Side-chain changes in a nanobody modelled against a peptidoglycan-binding protein

A tyrosine, able both to stack against side chains and to hydrogen-bond through its hydroxyl, stood out on a helix at the binding site of the target, a peptidoglycan-binding domain-containing protein from Actinomycetes. All structures and binding outcomes described here were predicted by computation, and none was measured.

Target sequence: MAVSVAMLGSGLLGVATATPASAATPTCDWVGSYAGAWVPMHRGTSTVNCNMVQGTNSPAVQKLQYSMNLCYGENLSLDGDFGPATKAALIRTQRKAGTPADGQYGPNTRTAMYHQAINGGCTRVP

Starting nanobody sequence: QVQLVESGGGLVQAEGSLRLSCLVSGDVFSIATMGWYRQAPGKQREFVARILVLGEINYADSVRGRFTISKDNSKKTLYLQMGSLQPEDTAVYYCRLLSRGEYWGQGTQVTVSS

Residues were numbered sequentially along each chain, without an antibody numbering scheme. The tyrosine was target Y66, which hydrogen-bonded to the nanobody's CDR3 backbone. Target N69, L70, C71 and Y72 were also helical, G73 to N75 lay in a loop, and G120 to C122 in a strand. Each candidate was made from, and compared with, the best design so far.

With T33→W/S99→R, predicted recognition of the target deteriorated sharply, and no reliable binding pose emerged. In CDR1, T33 had hydrogen-bonded to the backbone of target L70, while the backbone of S99 in CDR3 had bonded to target Y66. Both replacements were much larger and may have crowded these close approaches. The starting design was retained.

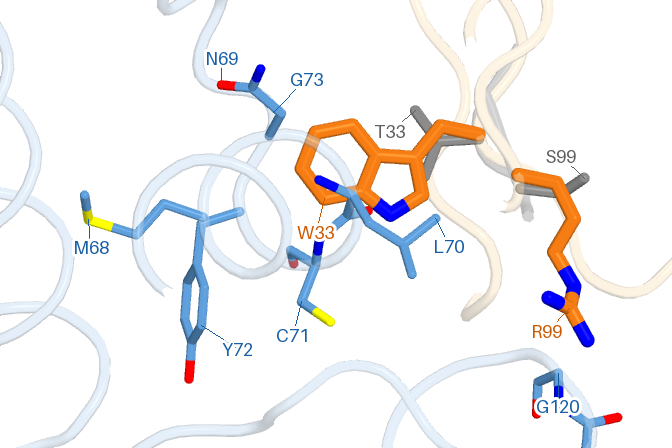
S99→R and T33→W (old side chains gray, new ones orange) are laid onto the earlier design's pose beside target residues (blue) including L70, C71 and G120. These views use one predicted model apiece and draw its polar contacts as dashes; some don't hold up in repeat predictions, and the text doesn't count them.

In silico, the affinity of L54→F/S99→T/G101→N fell far below that of the starting design. L54 in CDR2 had rested against target Y114 and C122, and the backbones of S99 and G101 had bonded to target Y66. The candidate could not be placed with confidence. Added bulk might have distorted CDR3, but the changes were not separated.

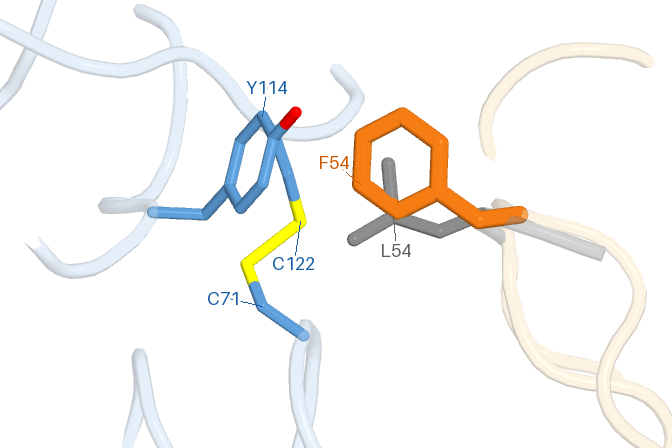
L54→F is shown with target C71, Y114 and C122.

Introducing R50→Y/R96→Q greatly lowered predicted binding and left no dependable pose. R50 in CDR2 had hydrogen-bonded to the backbone of target G73, and R96 in CDR3 to target N75. Removing both long, positively charged donors plausibly left this polar loop without suitable partners.

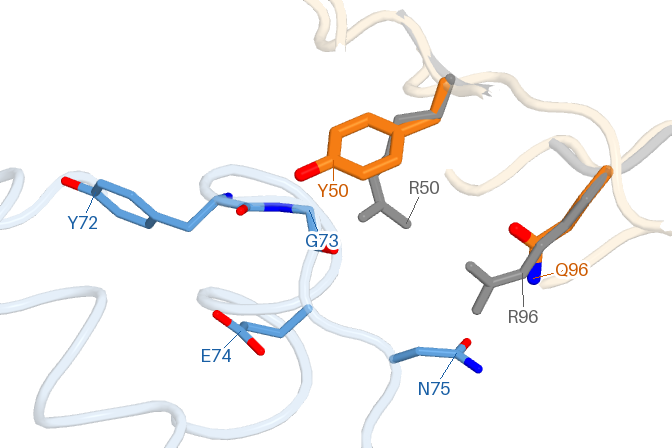
R50→Y and R96→Q are laid onto the earlier design's pose near target Y72, G73, E74 and N75.

When R100→I was made in CDR3, modelled recognition continued essentially unaltered. The backbone bond from R100 to target Y66 disappeared, and isoleucine only grazed target Y66, Q116 and I118 to G120. The arginine therefore seemed dispensable, but the starting design remained the best so far.

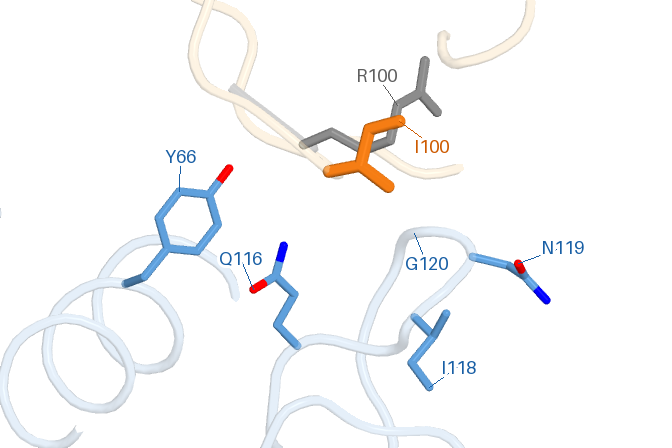
R100→I is shown with target Y66, Q116, I118, N119 and G120.

The computed affinity of I31→K/R50→K/L52→I improved over that of the starting design. In CDR1, K31 kept the isoleucine's contact with target G120 and added a backbone-to-backbone hydrogen bond with G121. In CDR2, K50 preserved the bond to the backbone of target G73, and I52 touched G73 as well as Y72, although L54 lost target C122. The new backbone pairing may have helped, but no single change could be credited. All three were carried forward.

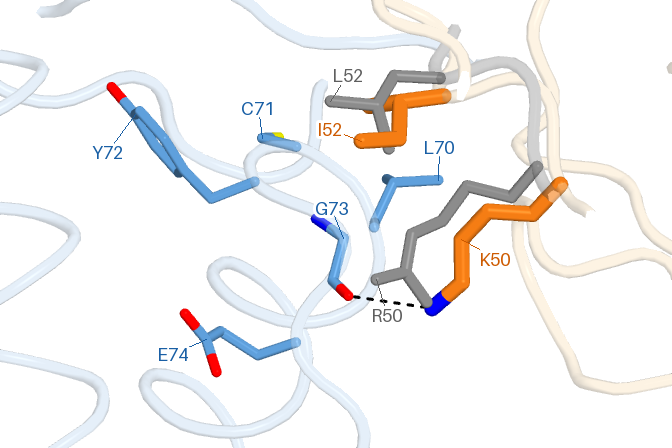
L52→I and R50→K are shown with target L70 to E74.

Introducing L54→G/L98→H was predicted to weaken binding severely, and no credible complex formed. L54 had lain against target C71 and Y114, and L98 in CDR3 against target Y66, N69 and L70. Glycine removed one hydrophobic side chain and histidine put a polar ring in place of the other, so either patch may have lost its cover.

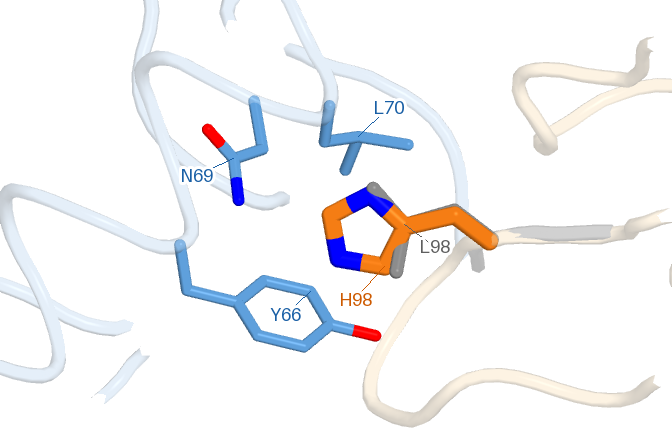
L98→H is laid onto the earlier design's pose beside target Y66, N69 and L70.

With L98→F, predicted recognition deteriorated. Phenylalanine retained the leucine's contacts with target Y66, N69 and L70 and also reached L78, but K31 lost its backbone bond to target G121. The larger ring may have shifted the nanobody, gaining local contact at a cost elsewhere. Leucine was kept.

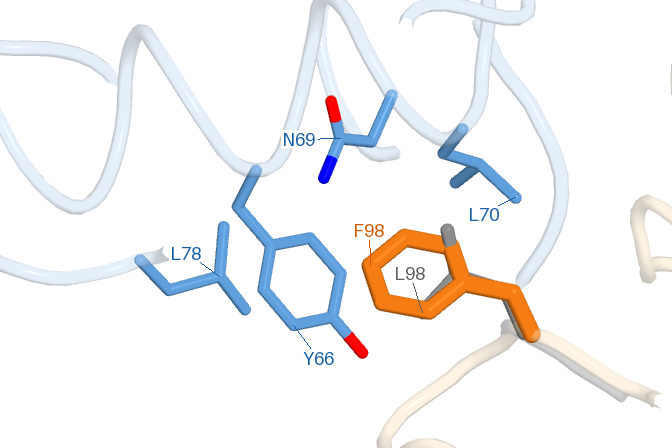
L98→F is shown with target Y66, N69, L70 and L78.

In silico, the affinity of L98→V/S99→A/G101→Y declined steeply, with no trustworthy pose. These CDR3 positions had supplied the leucine on the target helix, backbone bonds from S99 to target Y66 and Q116, and another from G101 to Y66. Shortening the leucine or replacing a flexible glycine with a large ring could each have upset that arrangement.

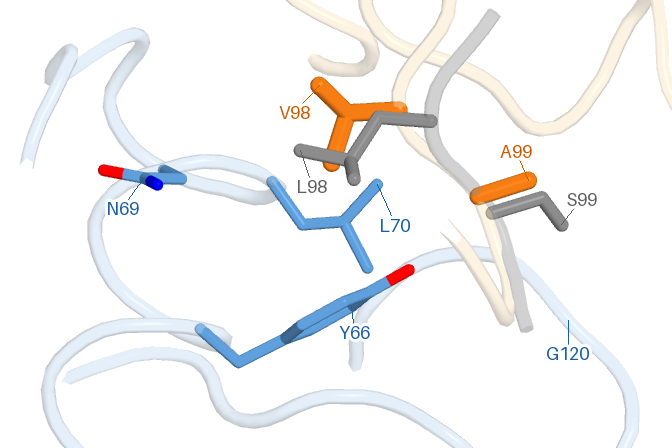
L98→V and S99→A are shown with target Y66, N69, L70 and G120.

Introducing S99→M alone lowered predicted binding drastically, and the pose became uncertain. Serine had bonded to target Y66 and Q116 through its backbone, which methionine could in principle also have done. The result suggested too little room for a long side chain.

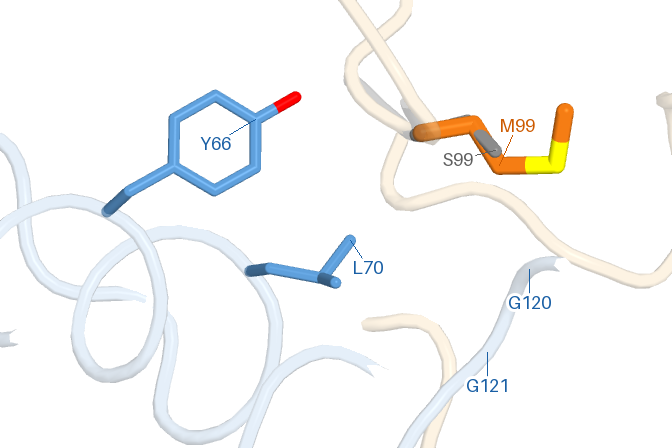
S99→M is shown with target Y66, L70, G120 and G121.

When S99→G was made, modelled recognition improved. Glycine kept the backbone bonds to target Y66 and Q116, and L54 regained target C122. Removing the side chain probably let the loop settle closer or bend more easily, in keeping with the poor results of all candidates that had enlarged this residue. G99 was carried forward.

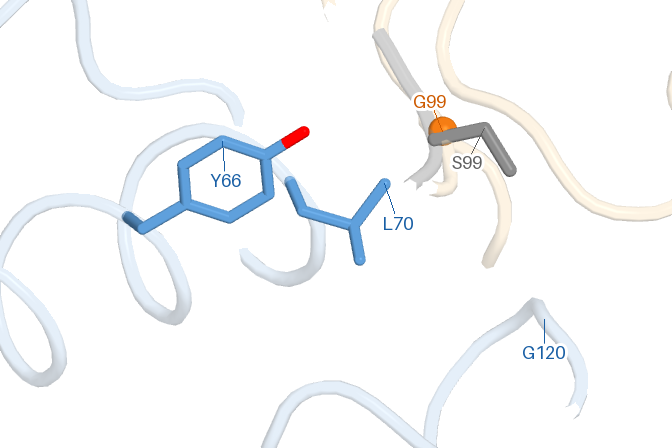
S99→G is shown with target Y66, L70 and G120.

The computed affinity of G99→P dropped far below that of the best design so far, and no convincing pose was found. Proline lacks an amide hydrogen and restricts the main chain, so it was probably incompatible with the backbone bonding that glycine had offered target Y66 and Q116.

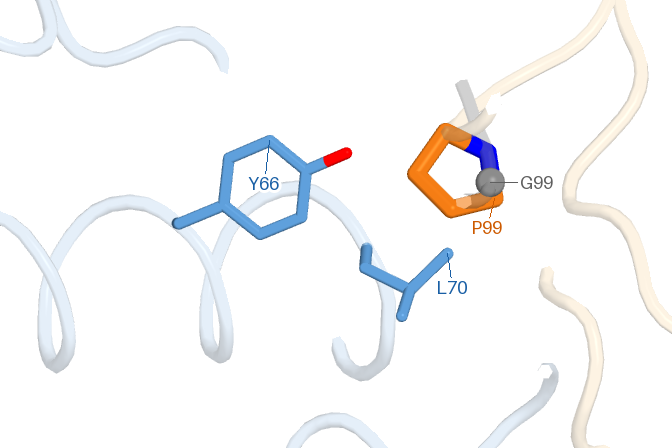
G99→P is shown with target Y66 and L70.

Introducing M34→V/R100→I raised predicted binding. Neither methionine nor valine at CDR1 position 34 made lasting target contact, and I100, like the arginine, merely brushed the region around target I118. Elsewhere, K50 gained a bond to the backbone of target E74, while V53 lost target C122. R100→I had been neutral in the starting design, so an indirect effect of V34 was possible, but the local contacts did not explain the gain. Both changes were carried forward.

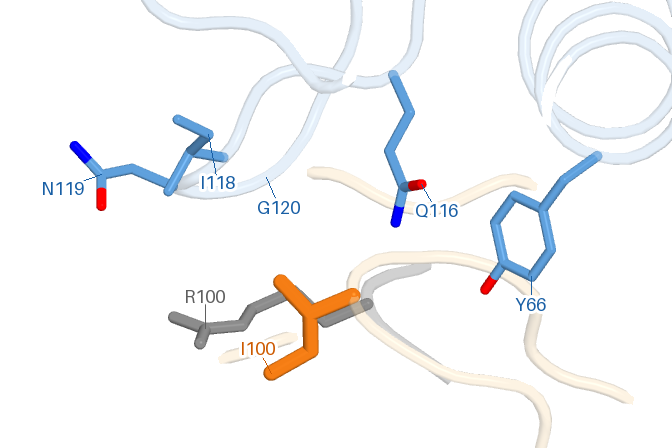
R100→I is shown with target Y66, Q116 and I118 to G120.

With K50→D, predicted recognition deteriorated sharply, leaving no reliable pose. Lysine had hydrogen-bonded to the backbones of target G73 and E74 and to N75. Aspartate was shorter, could not donate such bonds and would have brought negative charge toward E74, which likely explained the loss.

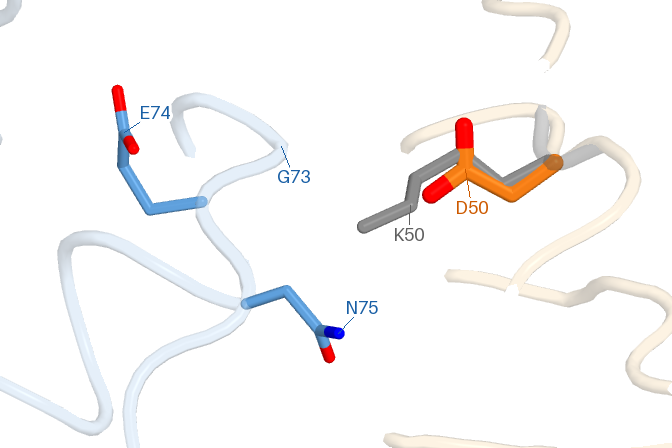
K50→D is shown with target G73, E74 and N75.

In silico, the affinity of K31→R/N58→H/E102→F declined relative to the best design so far. R31 kept the lysine's contacts and added a bond to the backbone of target N119, which I100 now also lay against. H58 in CDR2 pressed on target G73, and F102 in CDR3 on target Y66 and L78, where their predecessors had made only glancing contact. These added contacts did not account for the decline, and the changes were dropped.

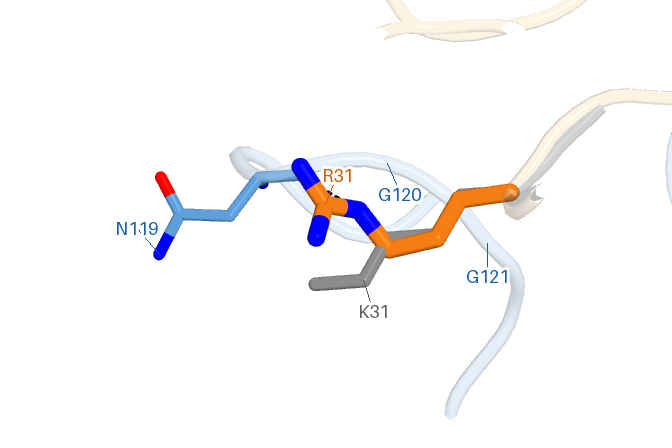
K31→R is shown with target N119, G120 and G121.

Introducing L98→I lowered predicted binding. Isoleucine still met target Y66 and L70 but lost N69, and K50 lost its bonds to target E74 and N75. As with phenylalanine, a hydrophobic replacement disturbed bonds elsewhere, suggesting that leucine's shape helped to seat the whole nanobody.

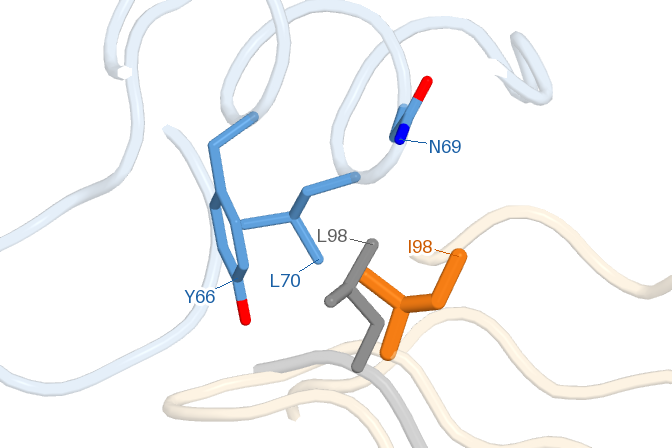
L98→I is shown with target Y66, N69 and L70.

When L54→F was made alone, modelled recognition stayed about the same. The ring kept target Y114 and C122, but both it and I52 lost target C71, and the salt bridge from E56 to target K96 disappeared. In apparent compensation, I100 gained a backbone bond to target Q116 and contact with N119, and E102 a backbone bond to target Y66. Leucine was retained. This tolerance pointed to the CDR3 changes as the likelier problem in L54→F/S99→T/G101→N.

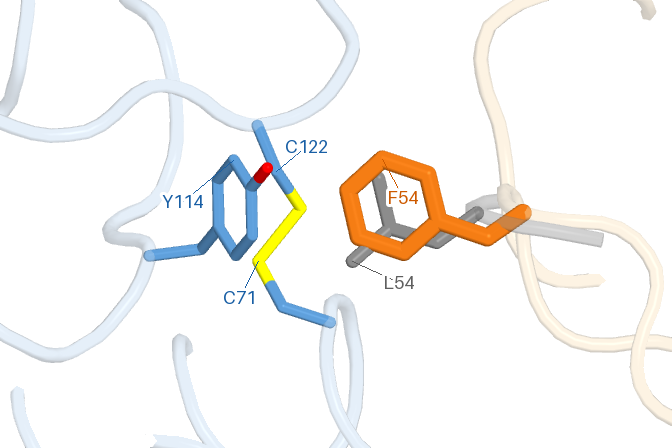
L54→F is shown with target C71, Y114 and C122.

The computed affinity of K50→R/I52→F/G99→S fell far below that of the best design so far, with no dependable pose. K50 had bonded to the target's G73 to N75 loop, I52 had fitted against target C71 and G73, and G99 had bonded to target Y66 and Q116. R50 and S99 had both been accommodated in the starting design, so crowding by F52 was a reasonable suspect, although both reversions may have contributed.

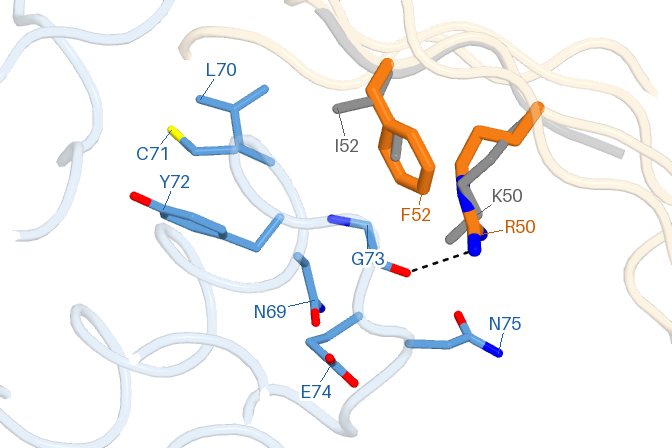
I52→F and K50→R are shown with target N69 to N75.

The best design overall carried I31→K/M34→V/R50→K/L52→I/S99→G/R100→I. Its predicted binding was far better than that of the starting design, and its interface was modelled with moderate confidence.

Final nanobody sequence: QVQLVESGGGLVQAEGSLRLSCLVSGDVFSKATVGWYRQAPGKQREFVAKIIVLGEINYADSVRGRFTISKDNSKKTLYLQMGSLQPEDTAVYYCRLLGIGEYWGQGTQVTVSS

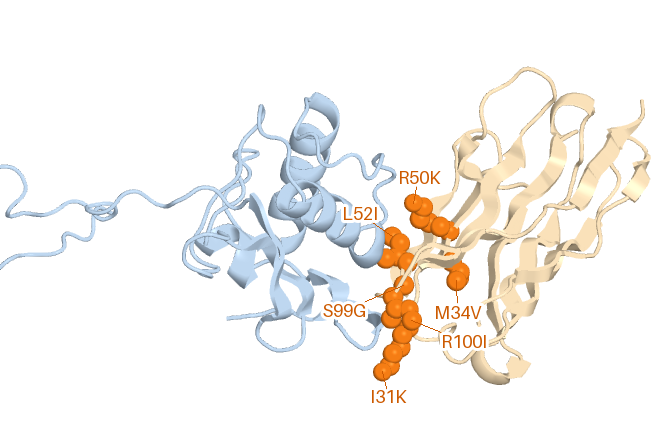
The final complex is shown with the target in pale blue, the nanobody in pale orange and side chains that differ from the start as orange spheres.

Taken together, the predictions favored a CDR3 that lay close against the target helix, with leucine at position 98 covering target Y66, N69 and L70, and glycines at 99 and 101 bonding to Y66 through their backbones. They also favored a long, positively charged donor at position 50, lysine in the best design, facing the target's G73 to N75 loop, where framework Y37 also bonded to N75. Aliphatic I52, V53 and L54 covered the surface around target L70, C71 and Y114, flanked by the salt bridge from E56 to target K96. In CDR1, K31 paired with the backbone of target G121 and a small polar T33 bonded to that of L70, though neither position was varied alone. Position 100 accepted arginine or isoleucine, and 54 tolerated an aromatic ring. The predictions argued against bulk or proline at 99, a negative charge at 50 and reshaping the leucine at 98, and they did not reward larger side chains merely for touching more of the target.